Biochemist: The target is a BolA family transcriptional regulator from Pseudomonadota, possibly just one domain, and the binder is an antibody Fv.

Target: MNIAQFLKDKFPDAEISADGADCSTRLLIVSSHFEGLPTLARHRLVMSSLKEQFQSGEVHALSLETKTPSEIS

Starting binder: VH: EVKLQESGGGLVQPGGSMKLSCVASGFTFSDEVMSWVRQSPEKGLEWVAEIDRKKDGSATHYAESVKGKFIISRDDSKSRLYLQMNSLRAEDTGIYYCVLASLSGPPPDYWGQGTSVTVSS VL: DIQLTQSPAFMAASPGEKVTITCSVSSSSIYDDVHWYQQKSETSPKPWIYGTSNLVSGVPVRFSGSGSGTSYSLTISSMEAEDAATYYCQQYDPVTITFGGGTKLEIK

Computed backbone of the complex, before any changes:
């Protein structure tokens, strides 16, 4: 499973940078969907999109950095 | 081996103040979001407040029921979470839990044992 | 403003009985899931099921969770004495956390 491509389909406006291998992935996600959300809410939003992948074992762990476009410029 | 230990509870008169503390170990405290949750027989489990990790500016968020009277804070050098409670009323009576919500995956939150707060004349 | 209503509030079951506890949510969250906690007397709540259906490590396989939208359930396929506890459902609203009122489950 390409986690970055799966998340891109869920968040088409997102810029996603992935590092790591297999089921242990580090992701930087930049999306306007995070506007107005505190950190934990952003991470939960991403994690809820992947609940089937965690349930099946395709993903064991995921390290997230979540930013809005304004937070990186 | 995440450990969370709350302290500072006890009996306080209405209108009084109290500061709760939580000592954390077994993880990098400054990298995590921390929360307080309370429990009473009348209202059950209620989220109280949360504070973001250090690199997100330690931003704070509060339940409406405590906004303006409770202050959550953290000392990352001591791995401690705090809750300053002011203008206490009977409805603030309950057990207060220190909670770690993992940012790295869906595995469960970690809860301390709780500290008891009783607001009574 | 999300409200979680658990049903029943109290239930007793004999060993071996199937138990189902429900959690109705006043509106769907953007996360489309519910979490469950088990609490025994004199202890803190313990995470039990996350993301609607995923068992926390160490939770017996006789437990399961299901649901979506506004209707969720926790099921015990065969009640055991150690399952007597209070069960809470919980949902995240983007900036707040809401719990159900609890279901107290006793062994007959």
């Amino acid at each position: 499973m390409n986690i970055a491509q799966f998340l891109k389909d869920k968040f088409p406006d997102a810029e996603i940078s992935a590092d790591g291998a297999d089921c242990s992935t580090r992701l930087l996600i930049v999306s306007s969907h995070f506007e107005g959300l505190p950190t934990l809410a952003r991470h939960r939003l991403v994690m809820s999109s992947l609940k089937e992948q965690f349930q099946s074992g395709e993903v064991h762990a995921l390290s997230l950095e979540t930013k809005t476009p304004s937070e990186i410029s | 081996e995440v450990k969370l230990q709350e302290s500072g509870g006890g009996l306080v008169q209405p209108g009084g103040s109290m500061k709760l503390s939580c000592v954390a170990s077994g993880f990098t405290f400054s990298d995590e979001v921390m929360s307080w949750v309370r429990q009473s027989p009348e209202k059950g489990l209620e989220w109280v407040a949360e504070i973001d990790r250090k690199k997100d500016g330690s931003a704070t968020h509060y339940a409406e029921s405590v906004k303006g009277k409770f202050i959550i804070s953290r000392d990352d050098s001591k791995s401690r979470l705090y809750l300053q409670m002011n203008s206490l009323r009977a409805e603030d009576t309950g057990i207060y839990y220190c909670v770690l919500a993992s940012l790295s995956g869906p595995p469960p939150d970690y809860w301390g044992q709780g500290t008891s707060v009783t607001v009574s004349s | 403003d999300i409200q979680l209503t658990q049903s029943p509030a109290f239930m007793a079951a004999s060993p071996g009985e199937k138990v189902t506890i429900t959690c109705s949510v006043s509106s769907s969250s953007i996360y489309d899931d519910v979490h469950w906690y088990q609490q025994k007397s004199e202890t803190s709540p313990k995470p039990w099921i996350y993301g609607t259906s995923n068992l926390v490590s160490g939770v017996p396989v006789r437990f399961s969770g299901s649901g979506s939208g506004t209707s969720y359930s926790l099921t015990i396929s065969s009640m055991e004495a150690e399952d007597a506890a209070t069960y809470y459902c919980q949902q995240y609203d983007p900036v707040t956390i809401t719990f159900g009122g609890g279901t107290k489950l006793e062994i007959k």

Where is the site?

Structural biologist: Mainly on the helical stretch from target T39 to Q55, plus the preceding loop and a strand carrying L62 and E65. Numbering is sequential along each chain, not by an antibody scheme. All structures and effects of changes here are computed predictions, not measurements.

Biochemist: The first round is heavy-chain S104T, where serine shares a backbone hydrogen bond with target L62. How does recognition change?

Structural biologist: Predicted recognition is about the same, so the starting design remains the parent, our best so far. Threonine only grazes target S63. The L62 bond and light-chain Y92's hydrogen bond to target R44 disappear without evident cost.

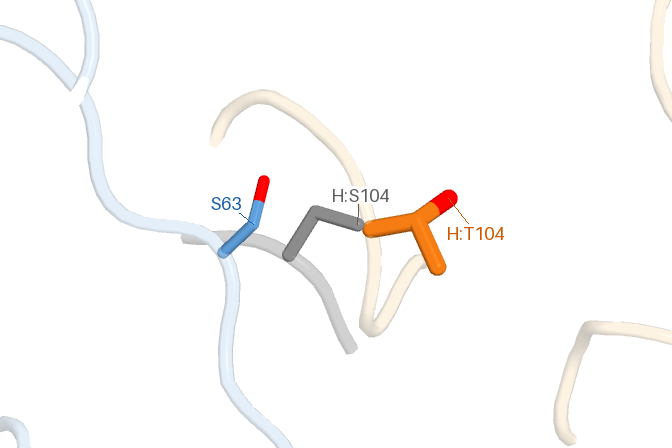
Heavy-chain S104T near target S63, with the old side chain gray, the new orange and target residues blue. Only one of the repeated predictions is pictured each time, with dashes for its possible hydrogen bonds; only those that persist from model to model count as bonds in the text.

Biochemist: Light-chain D33 brushes target S48 and K51. Does D33N retain less affinity than the parent?

Structural biologist: No, predicted affinity is similar, and the parent stays. Asparagine still brushes S48. Some contacts change elsewhere, but this charge seems dispensable in this pose.

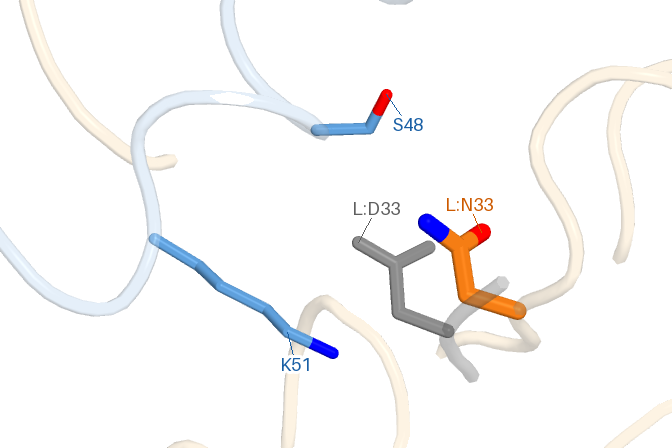
Light-chain D33N beside target S48 and K51.

Biochemist: Heavy-chain L103 rests against target T39, L40 and H43. Would L103I be expected to raise or lower binding?

Structural biologist: Raise it, most likely, and this becomes the parent. Isoleucine keeps the H43 contact while the pose shifts. Heavy-chain E50 gains a salt bridge to target R44, heavy-chain R53 bonds to target L64's backbone, and heavy-chain P107 meets target F54, although the bridges to target E65 go. Branching nearer the backbone may favor this seating.

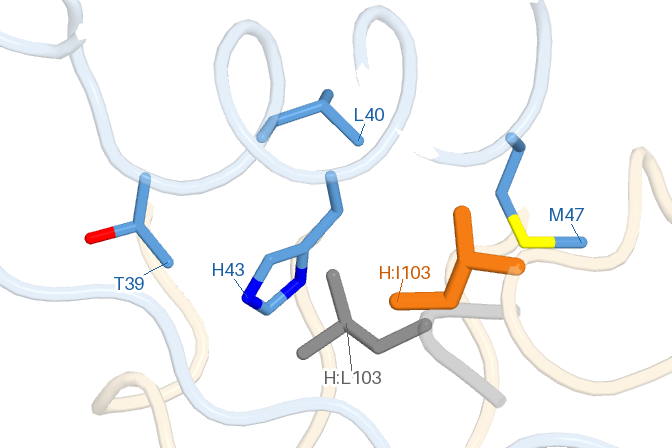
Heavy-chain L103I among target T39, L40, H43 and M47.

Biochemist: Next is light-chain Y31E+Y50L. Y31 hydrogen-bonds to target A41's backbone and lies against R44 and L45, while light-chain Y50 contacts target Q55. Should I worry about binding?

Structural biologist: Yes, it is predicted to worsen, so both changes are dropped. No reliable pose emerges. Losing aromatic packing could matter, but neither change can be singled out.

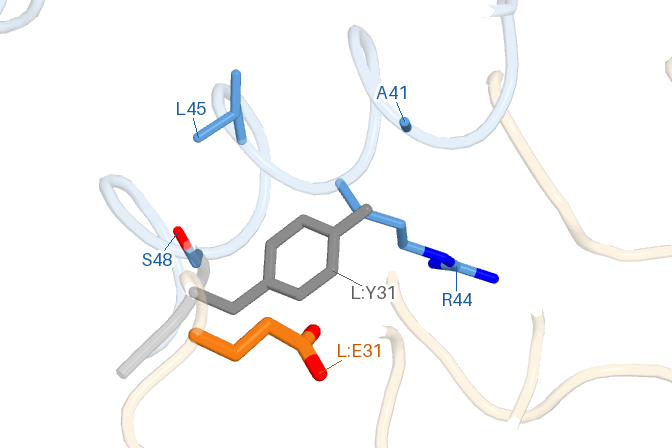
Light-chain Y31E with target A41, R44, L45 and S48.

Biochemist: How does heavy-chain P106R + light-chain Y92H alter recognition? The proline touches target F54, the tyrosine target R44.

Structural biologist: Modelled recognition worsens, and the parent stands. Both replacements keep those partners, and histidine adds a hydrogen bond to R44. However, the pose shifts, losing heavy-chain E50's salt bridge and heavy-chain S104's backbone bond to target L62, which may outweigh the gains.

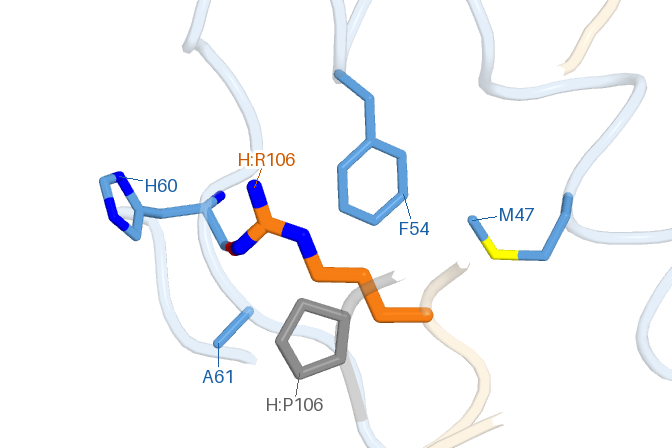
Heavy-chain P106R near target M47, F54, H60 and A61.

Biochemist: Does light-chain Y92I, replacing that same tyrosine against target R44, retain less affinity?

Structural biologist: No, computed affinity is about level, so the parent is kept. Isoleucine also lies against R44, suggesting that the ring is not essential here.

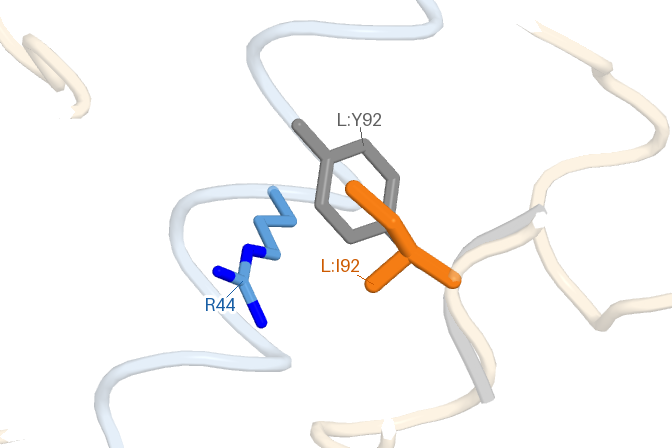
Light-chain Y92I beside target R44.

Biochemist: Would heavy-chain V33L+G105Y raise or lower binding? The valine contacts target L40, and the glycine skims target M47, F54 and H60.

Structural biologist: Lower it, by the prediction, so neither is kept. Leucine still meets L40 and tyrosine settles against M47 and F54, but heavy-chain S104 loses its bond to target L62, and heavy-chain P107 leaves target F54. Added bulk at either position may displace the loop.

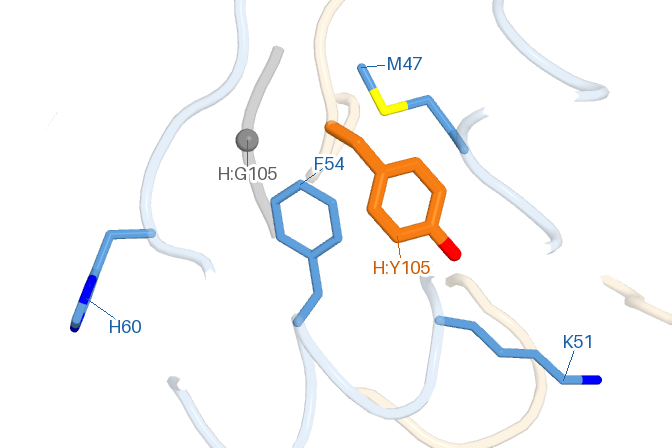
Heavy-chain G105Y with target M47, K51, F54 and H60.

Biochemist: Heavy-chain E50 touches target L40 and forms a salt bridge with R44. I'm worried E50Q might wreck binding. Should I be?

Structural biologist: Binding is predicted to weaken, so glutamate stays. Glutamine preserves the L40 contact but lacks the charge for the bridge, which probably matters in this pose.

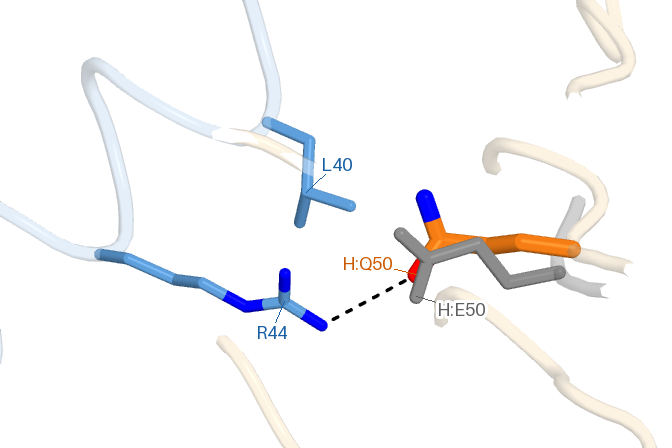
Heavy-chain E50Q beside target L40 and R44.

Biochemist: What does heavy-chain I103T + light-chain P94E do to recognition? The isoleucine sits against target H43, the proline against target A41.

Structural biologist: Predicted recognition worsens, and the pair is discarded. Threonine makes only glancing contacts, while glutamate lies against target L37. Both put polar groups near hydrophobic surface, so either could be responsible.

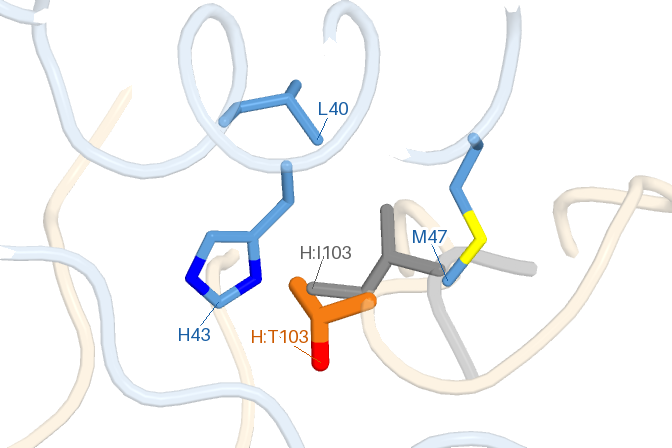
Heavy-chain I103T among target L40, H43 and M47.

Biochemist: Heavy-chain D52 just reaches target L40. Does D52N retain less affinity?

Structural biologist: Yes, it is predicted to retain less, so aspartate stays. Asparagine grazes target T39 and L40, and light-chain P94 and V95 lose contact with target A41. The local contacts don't explain the decline.

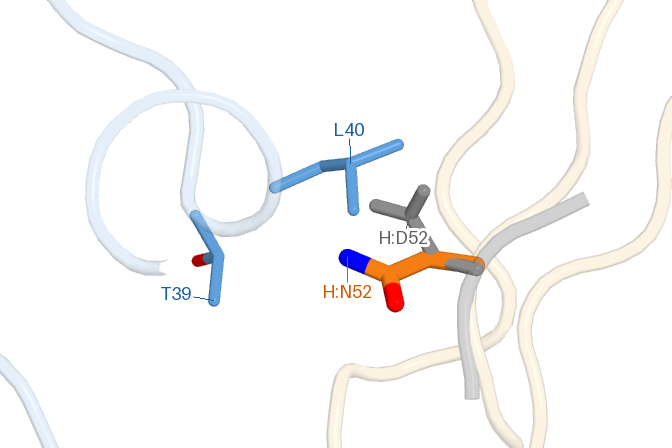
Heavy-chain D52N near target T39 and L40.

Biochemist: Would heavy-chain P106G, removing the proline against target F54, be expected to raise or lower binding?

Structural biologist: Neither, most likely, and the parent remains. Glycine only brushes target M47. The pose shifts and heavy-chain E50's bridge goes, but new contacts, including heavy-chain D56's hydrogen bond to target T39, may compensate.

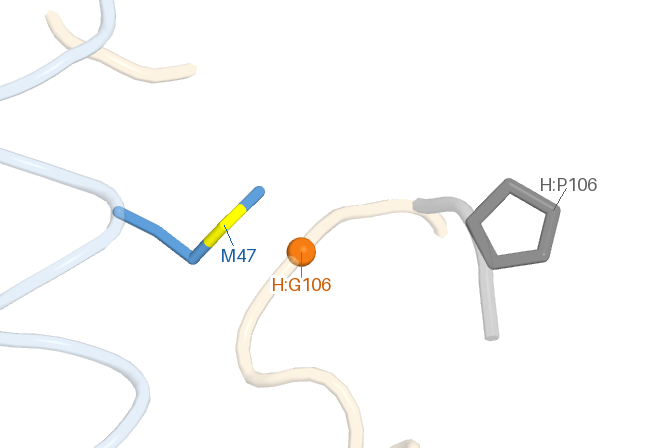
Heavy-chain P106G near target M47.

Biochemist: Now heavy-chain P108E + light-chain Y31I. The proline has no steady contact, while the tyrosine engages target A41, R44 and L45. Should I fear for binding?

Structural biologist: No, it is predicted to improve, and both changes enter the parent. Isoleucine covers the same residues without tyrosine's hydrogen bond, and glutamate grazes target R44. The pose shifts, restoring salt bridges from heavy-chain R53 and K55 to target E65 while giving up heavy-chain E50's bridge. That rearrangement may explain the gain, but neither change earns the credit alone.

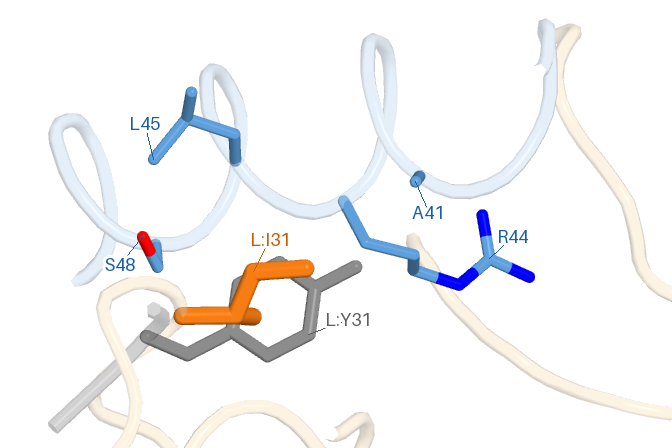
Light-chain Y31I with target A41, R44, L45 and S48.

Biochemist: Light-chain V95 leans on target P38. How does V95M alter recognition?

Structural biologist: Modelled recognition is essentially unchanged, so valine stays. Methionine also reaches target L37, but extra coverage of that loop seems to add little.

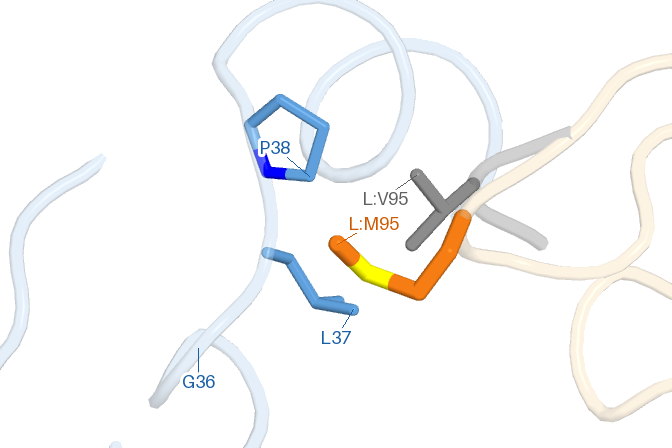
Light-chain V95M beside target G36, L37 and P38.

Biochemist: Light-chain I30 lightly touches target L45 and S48. Does I30V hold less affinity than the parent?

Structural biologist: Yes, computed affinity falls, and isoleucine is retained. Valine still skims L45, while heavy-chain S102 and P107 lose contacts with target R44. The effect may be indirect, through the support of neighboring loops.

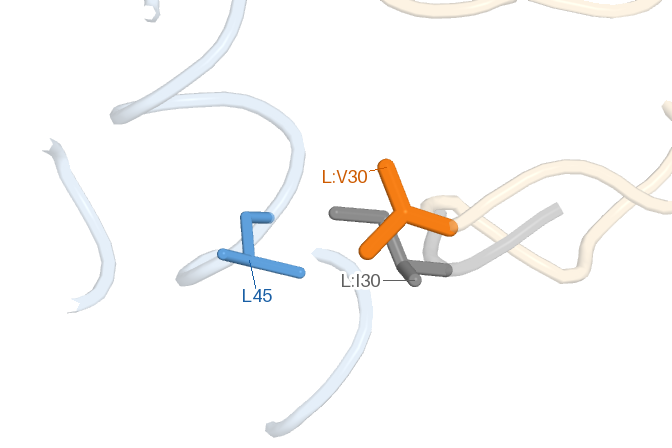
Light-chain I30V near target L45.

Biochemist: Heavy-chain G105 now grazes target M47 and L62. Would G105I raise or lower binding?

Structural biologist: It is expected to raise it, making this the parent. Isoleucine nestles among target H43, M47, F54, L62 and L64, with a backbone hydrogen bond to L62. It plausibly fills a largely hydrophobic hollow. Tyrosine may have fitted less well, though it came with another change on a different parent.

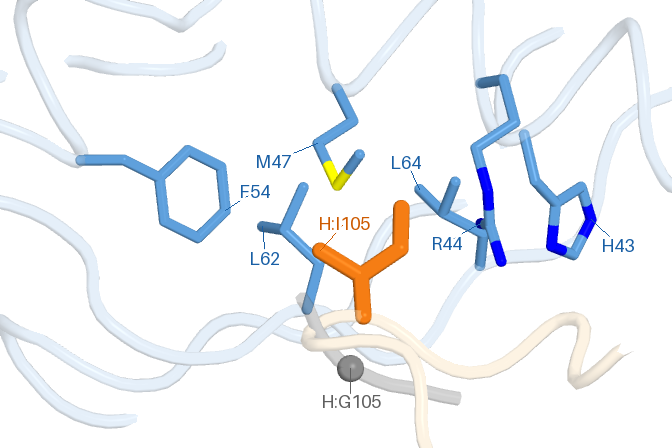
Heavy-chain G105I among target H43, R44, M47, F54, L62 and L64.

Biochemist: Should heavy-chain P106S + light-chain D33N worry me? The proline now contacts target A61, while the aspartate touches target S48 and forms a salt bridge with K51.

Structural biologist: Yes, predicted binding is far worse, and the parent stands. There is no dependable pose to inspect. D33N was harmless earlier, but now it removes a salt bridge, and serine might also loosen the heavy-chain loop. Their effects cannot be separated.

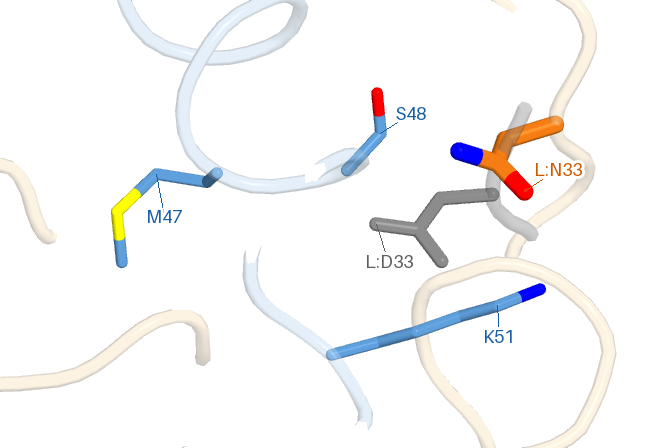
Light-chain D33N with target M47, S48 and K51.

Biochemist: Which design comes out best overall?

Structural biologist: The one carrying heavy-chain L103I+G105I+P108E and light-chain Y31I. Its interface is confidently modelled, and its predicted binding is far better than the start's.

Final binder: VH: EVKLQESGGGLVQPGGSMKLSCVASGFTFSDEVMSWVRQSPEKGLEWVAEIDRKKDGSATHYAESVKGKFIISRDDSKSRLYLQMNSLRAEDTGIYYCVLASISIPPEDYWGQGTSVTVSS VL: DIQLTQSPAFMAASPGEKVTITCSVSSSSIIDDVHWYQQKSETSPKPWIYGTSNLVSGVPVRFSGSGSGTSYSLTISSMEAEDAATYYCQQYDPVTITFGGGTKLEIK

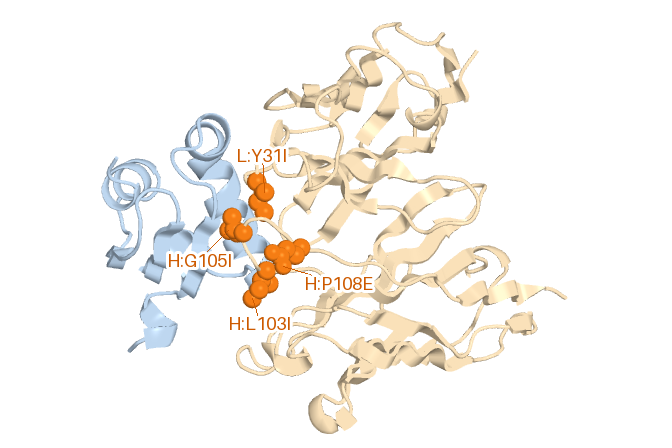
The final complex, with the target pale blue, the binder pale orange and the changed side chains as orange spheres.

Biochemist: So what does this target want from a binder?

Structural biologist: The predictions favor branched hydrophobic side chains at the center: isoleucine at heavy-chain 103 against target T39, L40 and H43, and at heavy-chain 105 between the target's helix and strand. Light-chain I31 covers target A41, R44 and L45, though its benefit appears only together with heavy-chain E108.

Around that center, the favored design supplies complementary polar groups: heavy-chain R53 and K55 for target E65, heavy-chain D52 and D56 for target T39, and light-chain D32 and D33 for target K51. Light-chain 92 and 95 each tolerate another hydrophobic residue.

The predictions argue against neutralizing heavy-chain E50 or D52, at least in the pose where those changes occur, and against shortening light-chain I30. Paired changes cast less certain doubt on polar residues at heavy-chain 103 or light-chain 31, tyrosine at heavy-chain 105, and removing light-chain D33's charge once it pairs with target K51.